Engineer: Which surface of this Holliday junction resolvase does the minibinder cover?

The target is: MSANKAKGTAWETDLVKFFRAHGIPARRVAQEGFLDSGDLHGLSPFVGQAKNYKSWEEAIRLGLDGAEKQKVNAGEPFGVAFVKRVRRGVGQGYAVMTVQTFADLLRRLYRAEDGIQRE

The starting binder is: MSREERQREAAEELEAELAEMGRNASPKDQLAAEYYMEFARRVEAAGRADGAEELLDELDREAQRETGGYTPLGNRMYILAWRFQYDAQHD

Predicted starting complex, target first:
């Protein structure tokens, strides 16, 4: 396994462990067939790309571009890129999304809070 | 009600819900549902959730291998099974 692939796989594995410790059913999914549905699942409403690159700009750009393409095949409305930070804990990594995705999340949050308060 | 009895009831409810999700699904998703239903049955038989996450990962890997990979419905079934085992371990 190449050093770059090994670093990416380790980051994905660490992310899965992190999310599971927080009660989030993350998993890595093998890519089979013609459709690329993304690497990190169990994160509904997100499909995730995990990047451990020296260049954060490259990780953000390629990770988000990848996740935005994959979300359709995954049946998820949103893509997210998880960018590793050198010598930081997994939870201190960046979860990066588009401004549009962030706005859509806020709208969902506001609707959920309205529903709770309606009694 | 004992912890074992609560977990047995929860596993039966999980199996029933998975069966419902698979009832009108594609043949691929019906086959996947059988693996997650088997997970529920094994946890019920054990009466404990110890090692359930590892069991689920094993059955999920087999389901994906036999069904030819990811589907959105299969992912939802996996999430349901995973949450069941998480809740059972944190009961």
């Amino acid at each position: 396994m190449s050093a770059n692939k090994a670093k990416g796989t380790a980051w994905e594995t660490d992310l899965v462990k992190f999310f599971r410790a927080h009660g989030i059913p993350a998993r890595r999914v093998a890519q089979e067939g013609f459709l690329d549905s993304g690497d990190l699942h169990g994160l509904s409403p997100f499909v995730g790309q995990a990047k451990n690159y020296k260049s954060w700009e490259e990780a953000i750009r390629l990770g988000l571009d990848g996740a935005e393409k994959q979300k359709v095949n995954a049946g998820e409305p949103f893509g997210v890129a998880f960018v590793k930070r050198v010598r930081r804990g997994v939870g201190q990594g960046y979860a990066v999304m588009t401004v549009q995705t962030f706005a859509d999340l806020l709208r969902r949050l506001y609707r959920a809070e309205d529903g709770i308060q309606r009694e | 009600m004992s912890r074992e009895e609560r977990q047995r009831e929860a596993a039966e409810e999980l199996e029933a819900e998975l069966a419902e999700m698979g009832r009108n699904a594609s043949p691929k998703d019906q086959l996947a549902a059988e693996y997650y239903m088997e997970f529920a049955r094994r946890v019920e038989a054990a009466g404990r959730a110890d090692g359930a996450e590892e069991l689920l990962d094993e059955l999920d890997r087999e389901a994906q291998r036999e069904t030819g990979g990811y589907t959105p419905l299969g992912n939802r079934m996996y999430i349901l099974a995973w949450r069941f085992q998480y809740d059972a371990q944190h009961d």

Analyst: It covers a helix end at target Arg20, the following loop through Pro25, Arg27 and Val29, and a neighbouring patch around His41 and Ala74. All structures and outcomes here are computed, with no experimental support.

On binder helix 3, Glu53 and Asp57 form salt bridges with target Arg20, and Asp60 with target Arg27. The binder's loop residue Tyr70 lies against target Val29, Ser37, His41 and Ala74, hydrogen bonding to the Ala74 backbone. On binder helix 4, Asn75 hydrogen bonds to target Arg27, while Tyr78, Ile79, Trp82 and Tyr86 cover the target around Gly23 and Pro25. Each candidate carries substitutions in the template, the best binder so far.

Engineer: Where does p.Asp60Glu + p.Tyr70Ala + p.Tyr86Asn stand relative to the template?

Analyst: Far behind in predicted binding. No reliable pose emerges, so explanations are inferences. Alanine removes the ring that rests on target Val29 and His41, and asparagine removes the one over target Gly23.

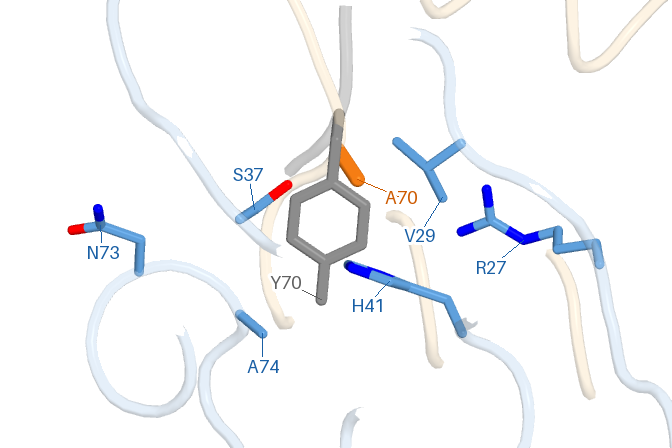
Binder p.Tyr70Ala near target Val29, His41 and Ala74, with the old side chain gray, the new orange and target residues blue. In every panel, a dashed line is a polar contact in that particular model; the text goes by what most predictions agree on, which may be fewer bonds.

Engineer: Does p.Pro72Tyr + p.Asn75Leu + p.Tyr86Phe outperform the template?

Analyst: No, it is predicted to underperform badly, with no dependable placement. Leucine cannot keep the hydrogen bond to target Arg27, and tyrosine may crowd target Ala74, which proline only grazes.

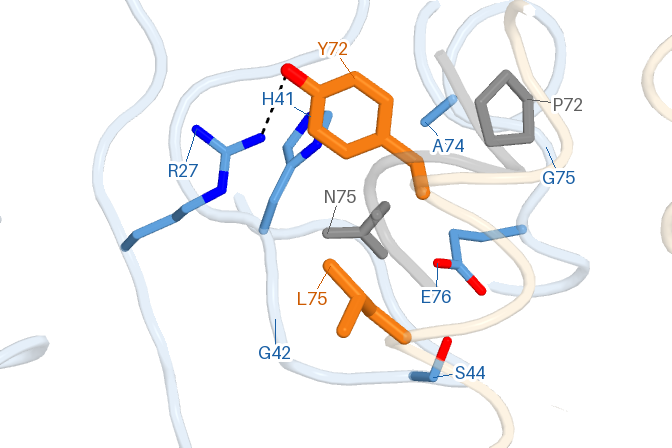
Binder p.Pro72Tyr + p.Asn75Leu near target Arg27 and Ala74.

Engineer: Suppose p.Asp57Ser + p.Asp60Asn + p.Tyr78Lys is introduced. What happens to binding?

Analyst: It is expected to weaken greatly, and the pose is uncertain. Two acids paired with target Arg20 and Arg27 turn neutral, while lysine adds a positive charge that those arginines probably repel.

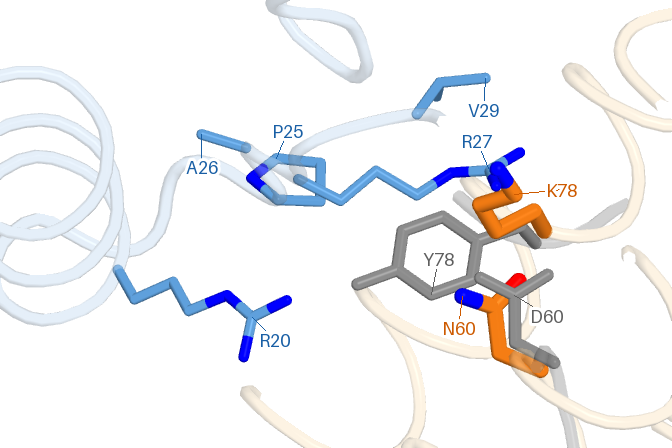
Binder p.Tyr78Lys + p.Asp60Asn, overlaid on the template pose, near target Arg20 and Arg27.

Engineer: Where does p.Glu53His + p.Gln64Leu + p.Tyr70Phe stand?

Analyst: Far behind, as modelled, without a settled pose. Phenylalanine lacks the hydroxyl that presumably bonds to the target Ala74 backbone, and histidine removes a negative partner of target Arg20.

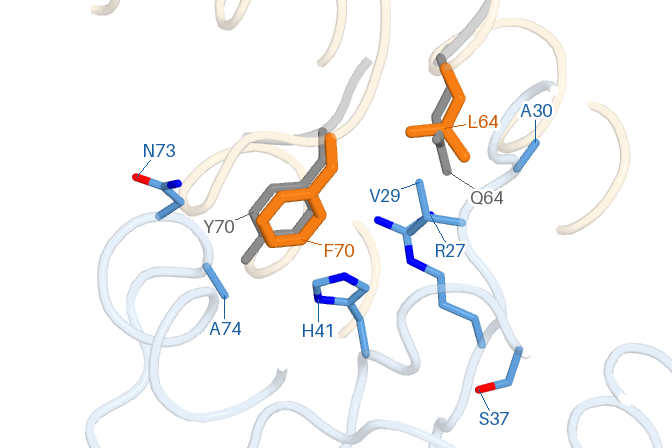
Binder p.Tyr70Phe + p.Gln64Leu near target Val29 and Ala74.

Engineer: Does p.Gly69Arg + p.Gly74Trp + p.Tyr78Asp beat the template?

Analyst: No, predicted binding is far poorer and docking is unclear. Binder Tyr78 normally rests on target Pro25 and Arg27 and hydrogen bonds to target Arg20; aspartate is probably too small to span them.

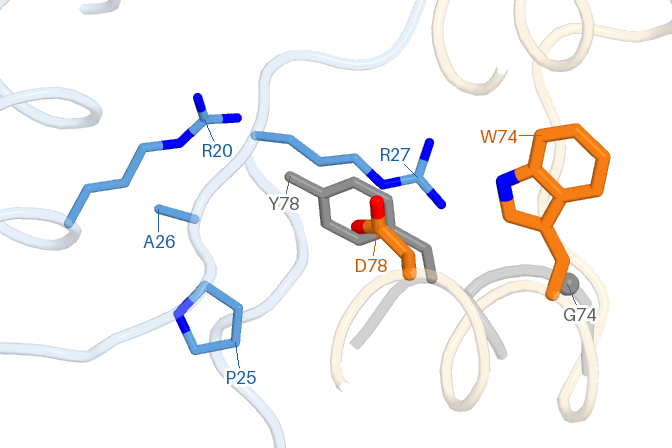
Binder p.Tyr78Asp + p.Gly74Trp, overlaid on the template pose, near target Pro25 and Arg27.

Engineer: Suppose the binder takes p.Glu53Asp + p.Asp57Pro + p.Asn75His. What follows?

Analyst: A steep predicted drop, with no trustworthy pose. Proline removes an acid facing target Arg20 and, lacking a backbone amide hydrogen, may also distort helix 3.

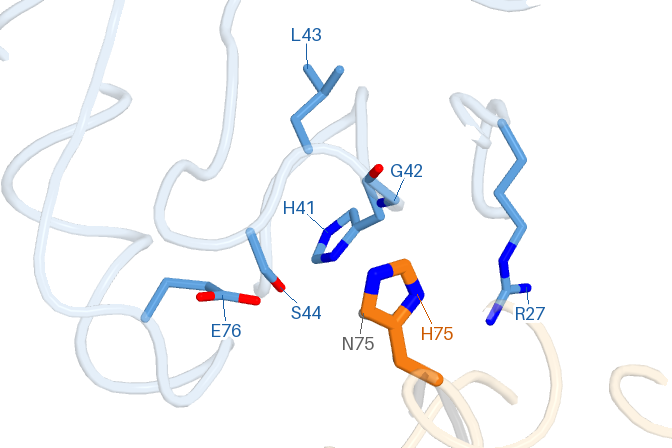
Binder p.Asn75His, overlaid on the template pose, near target Arg27 and His41.

Engineer: How does p.Tyr70Asp + p.Gly74Ala + p.Arg83Lys compare with the template?

Analyst: It is predicted to trail, though by less than the preceding candidates. Aspartate likely gives up the ring's packing against target Val29 and His41. With the pose unresolved, contacts cannot explain the milder loss.

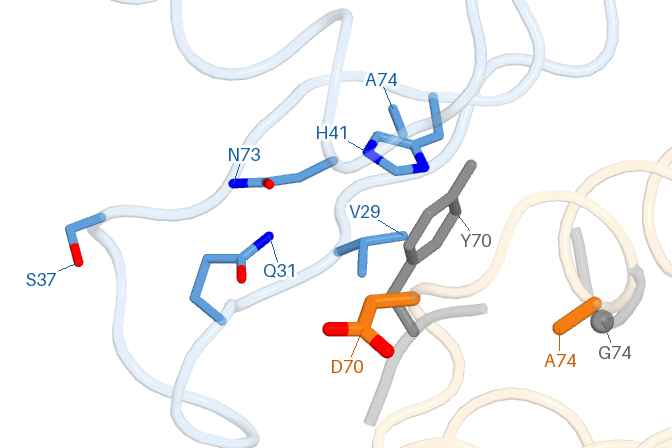
Binder p.Tyr70Asp + p.Gly74Ala near target Val29 and His41.

Engineer: Does p.Glu53Ile + p.Asn75Met + p.Trp82Arg outperform the template?

Analyst: No, it falls far short in the prediction and cannot be placed reliably. Binder Trp82 covers target Arg20, Gly23, Ile24 and Pro25. Arginine there may repel target Arg20, just as isoleucine removes one of its salt bridges.

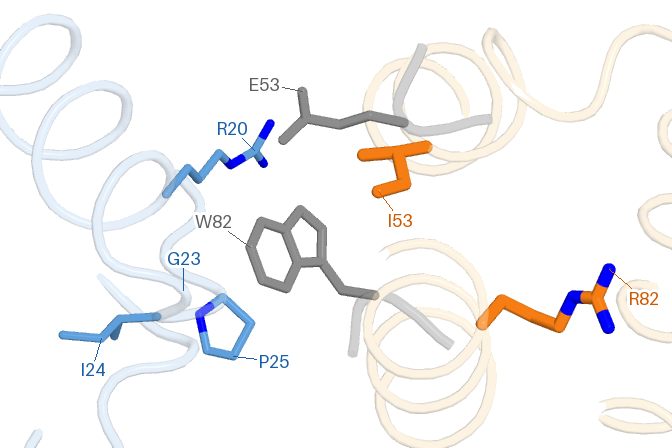
Binder p.Trp82Arg + p.Glu53Ile, overlaid on the template pose, near target Arg20 and Pro25.

Engineer: What happens with p.Asp60Asn + p.Pro72Glu + p.Trp82Glu?

Analyst: Computed binding weakens sharply, leaving the pose in doubt. Glutamate complements target Arg20 in charge but probably cannot replace a broad ring, and asparagine forfeits the salt bridge to target Arg27.

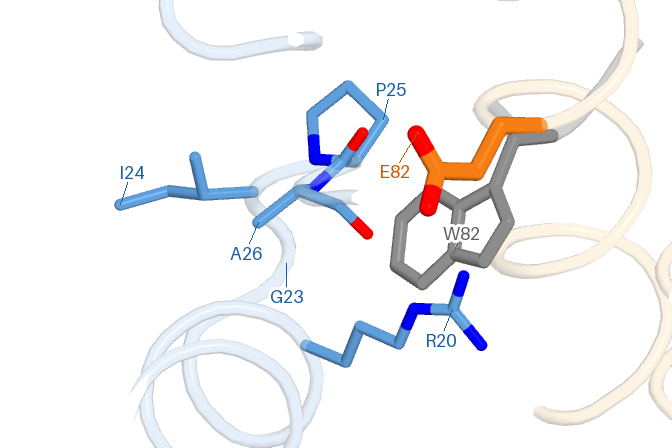
Binder p.Trp82Glu, overlaid on the template pose, near target Arg20 and Pro25.

Engineer: Where does p.Asp57Gly + p.Tyr70Val + p.Trp82Tyr land?

Analyst: Far behind in the prediction, with no clear docking. Both aromatic contact residues shrink, and glycine removes a partner of target Arg20 while possibly loosening helix 3.

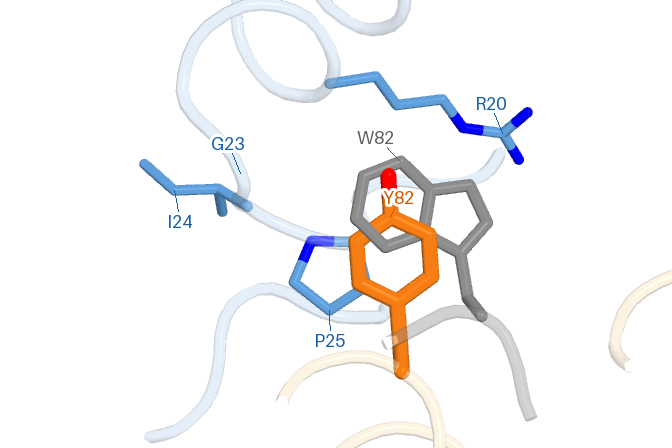
Binder p.Trp82Tyr near target Arg20, Ile24 and Pro25.

Engineer: Does p.Asp60Gln + p.Pro72Tyr + p.Tyr78Ala do better than the template?

Analyst: No, it is predicted to do far worse. The pose is uncertain, but target Arg27 presumably loses both its acidic partner and the ring lying against it.

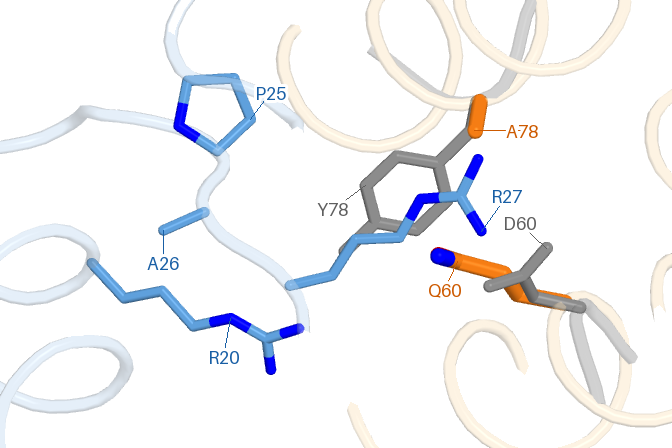
Binder p.Tyr78Ala + p.Asp60Gln, overlaid on the template pose, near target Pro25 and Arg27.

Engineer: Suppose the substitutions are p.Glu53Asp + p.Gln64Glu + p.Tyr70Phe. What then?

Analyst: Expected binding falls steeply, without a reliable pose, although the changes are chemically modest. Shorter aspartate may reach target Arg20 poorly, and binder position 70 again loses its hydroxyl.

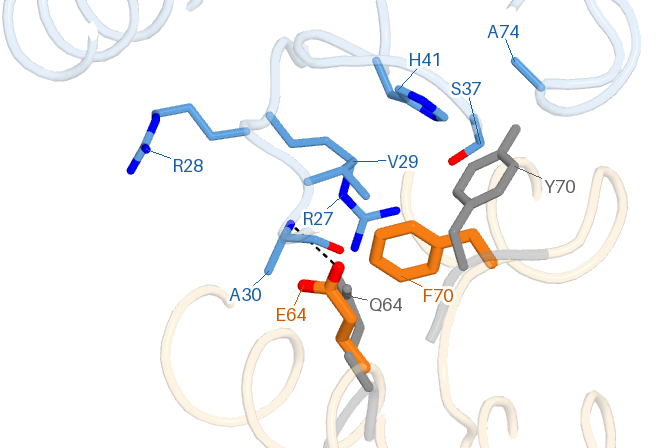
Binder p.Tyr70Phe + p.Gln64Glu near target Val29 and Ala74.

Engineer: Where does p.Tyr70Arg + p.Asn75Asp + p.Arg83Leu stand?

Analyst: Far behind, by prediction, with its placement unresolved. Flexible, charged arginine may fit poorly where tyrosine meets target Val29 and His41, but the three effects cannot be separated.

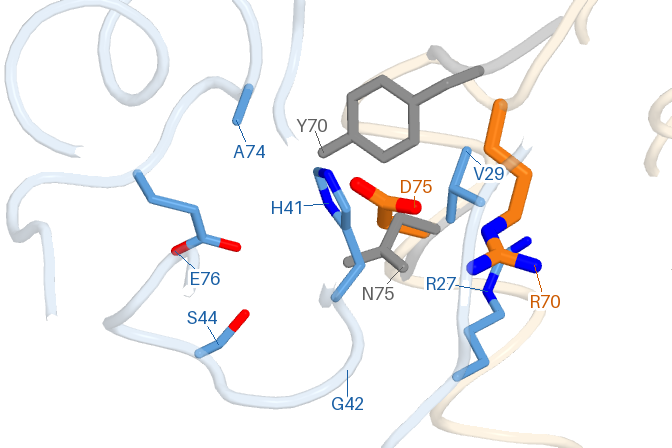
Binder p.Tyr70Arg + p.Asn75Asp, overlaid on the template pose, near target Arg27, Val29 and His41.

Engineer: Does p.Ala46Ser + p.Arg48Ser + p.Arg83Gln outperform the template?

Analyst: No, it is predicted to underperform and lacks a dependable pose. Contacts do not explain this: binder Arg83 only brushes target Pro25, and the other two make no steady contact.

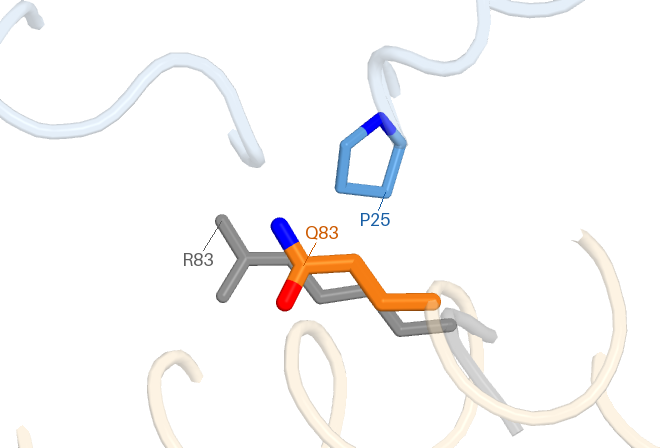
Binder p.Arg83Gln near target Pro25.

Engineer: What happens if p.Asp57Asn + p.Gln64Met + p.Trp82Ile goes in?

Analyst: Predicted binding drops greatly, and docking is uncertain. Isoleucine is hydrophobic but probably too small to cover target Gly23 through Pro25, while asparagine gives up a salt bridge to target Arg20.

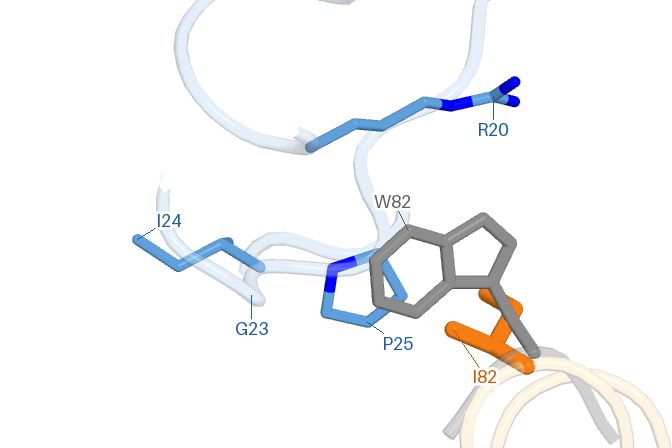
Binder p.Trp82Ile, overlaid on the template pose, near target Gly23 and Pro25.

Engineer: Where does p.Glu4Arg + p.Tyr78Trp + p.Asp87Arg stand?

Analyst: Far ahead in predicted binding, and all three substitutions enter the template. Binder Tyr78 hydrogen bonds to target Arg20; Trp78 instead lies against target Arg20 and Arg27 and hydrogen bonds to the target Pro25 backbone. Binder Asn75 also gains a hydrogen bond to target Glu76.

An indole plausibly suits this spot, offering arginines a broad aromatic face and a backbone carbonyl a hydrogen bond donor. Neither new binder arginine touches the target steadily, but no candidate isolates the tryptophan's share.

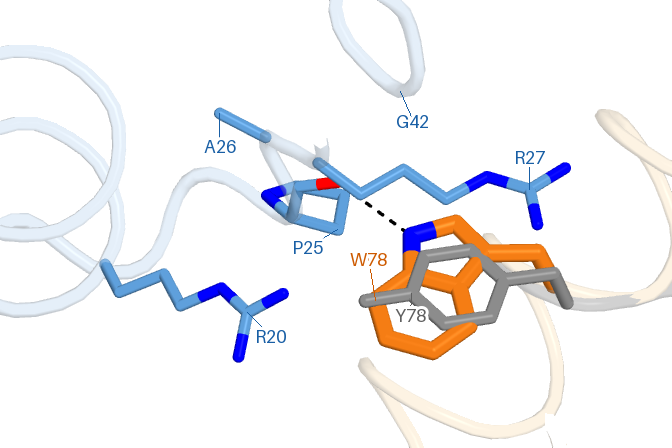
Binder p.Tyr78Trp near target Arg20, Pro25 and Arg27.

Engineer: Does p.Gln64Phe + p.Tyr70Trp + p.Tyr86Ser outperform this template?

Analyst: No, it is modelled as far worse. Binder Phe64 touches target Val29 and Ala30 but loses glutamine's hydrogen bond to the Ala30 backbone. Binder Trp70 keeps much of the packing, yet loses target Ser37 and the bond to the Ala74 backbone. Serine leaves target Gly23 uncovered, and binder Pro72 and Asn75 also lose contacts. Added bulk apparently does not make up for these losses.

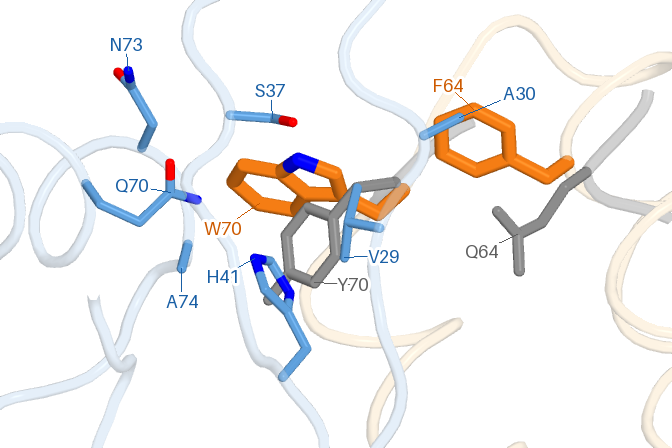
Binder p.Tyr70Trp + p.Gln64Phe near target Val29, Ala30 and Ala74.

Engineer: Suppose p.Thr71Ser + p.Asn75Asp + p.Ile79Thr is introduced. What happens?

Analyst: Binding is predicted to improve, and all three are carried forward. In the template, binder Asn75 hydrogen bonds to target Glu76 and the Gly42 backbone. Asp75 instead forms a salt bridge with target Arg27, and both touches and hydrogen bonds to target His41. Binder Gln64 gains a bond to the target Arg28 backbone.

These gains seem to outweigh lost packing: binder Thr79 only grazes target Pro25, binder Tyr70 leaves target Ser37, and binder Pro72 loosens from target Ala74 and Gly75. Binder Ser71 makes no steady contact. The same aspartate appears in the earlier, much poorer candidate with p.Tyr70Arg, so it guarantees no gain.

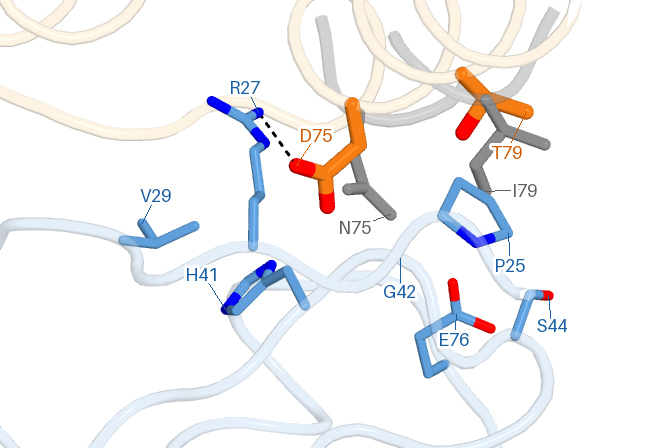
Binder p.Asn75Asp + p.Ile79Thr near target Pro25, Arg27 and His41.

Engineer: Where does p.Arg61Lys + p.Gln64His + p.Tyr70Met stand?

Analyst: Behind the template in predicted binding. Lysine loses arginine's contact with target Leu35, and histidine keeps the backbone bond to target Ala30 but not Arg28. Methionine rests on target Arg27, leaving tyrosine's patch around target His41 and Ala74. Binder Pro72 regains target Gly75, apparently too little to compensate.

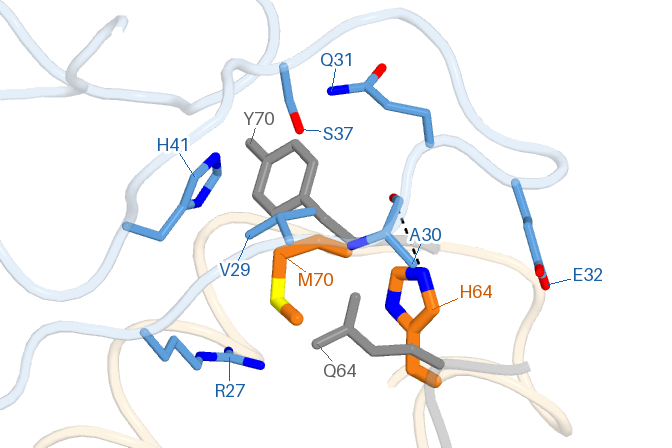
Binder p.Tyr70Met + p.Gln64His near target Arg27, Ala30 and His41.

Engineer: Which design is best overall?

Analyst: The one carrying p.Glu4Arg + p.Thr71Ser + p.Asn75Asp + p.Tyr78Trp + p.Ile79Thr + p.Asp87Arg, predicted to bind far better than the start, with a confidently modelled interface.

Its sequence is: MSRRERQREAAEELEAELAEMGRNASPKDQLAAEYYMEFARRVEAAGRADGAEELLDELDREAQRETGGYSPLGDRMWTLAWRFQYRAQHD

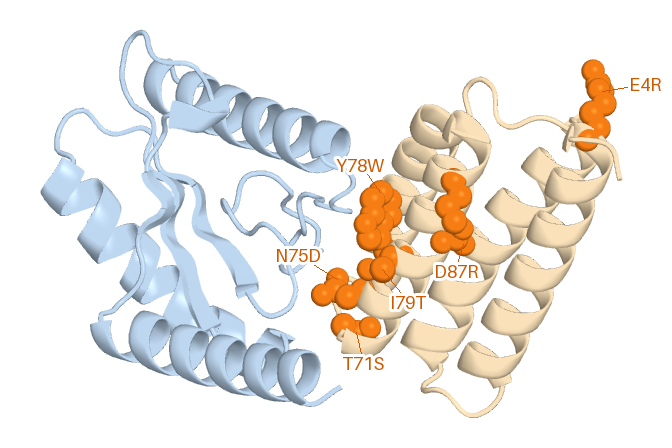
The final complex, target pale blue and binder pale orange, with side chains that differ from the start as orange spheres.

Engineer: What does this target want from a binder?

Analyst: The predictions favor acids and aromatic rings around its arginines: binder Glu53 and Asp57 for target Arg20, binder Asp60 and Asp75 for target Arg27, and binder Trp78 against both. Binder Trp82 and Tyr86 supply broad rings over the target's Gly23 to Pro25 stretch.

They also favor side chains that hydrogen bond to exposed target backbone: binder Trp78 to Pro25, binder Gln64 to Arg28 and Ala30, and binder Tyr70 to Ala74. Binder Arg61 adds a long side chain against target Leu35.

They disfavor neutralizing the helix 3 acids, placing positive charge beside the target arginines, and shrinking the rings. Every candidate replacing binder Gln64, Tyr70 or Trp82 falls behind, although substitutions always come in groups, so each position's preference remains an inference.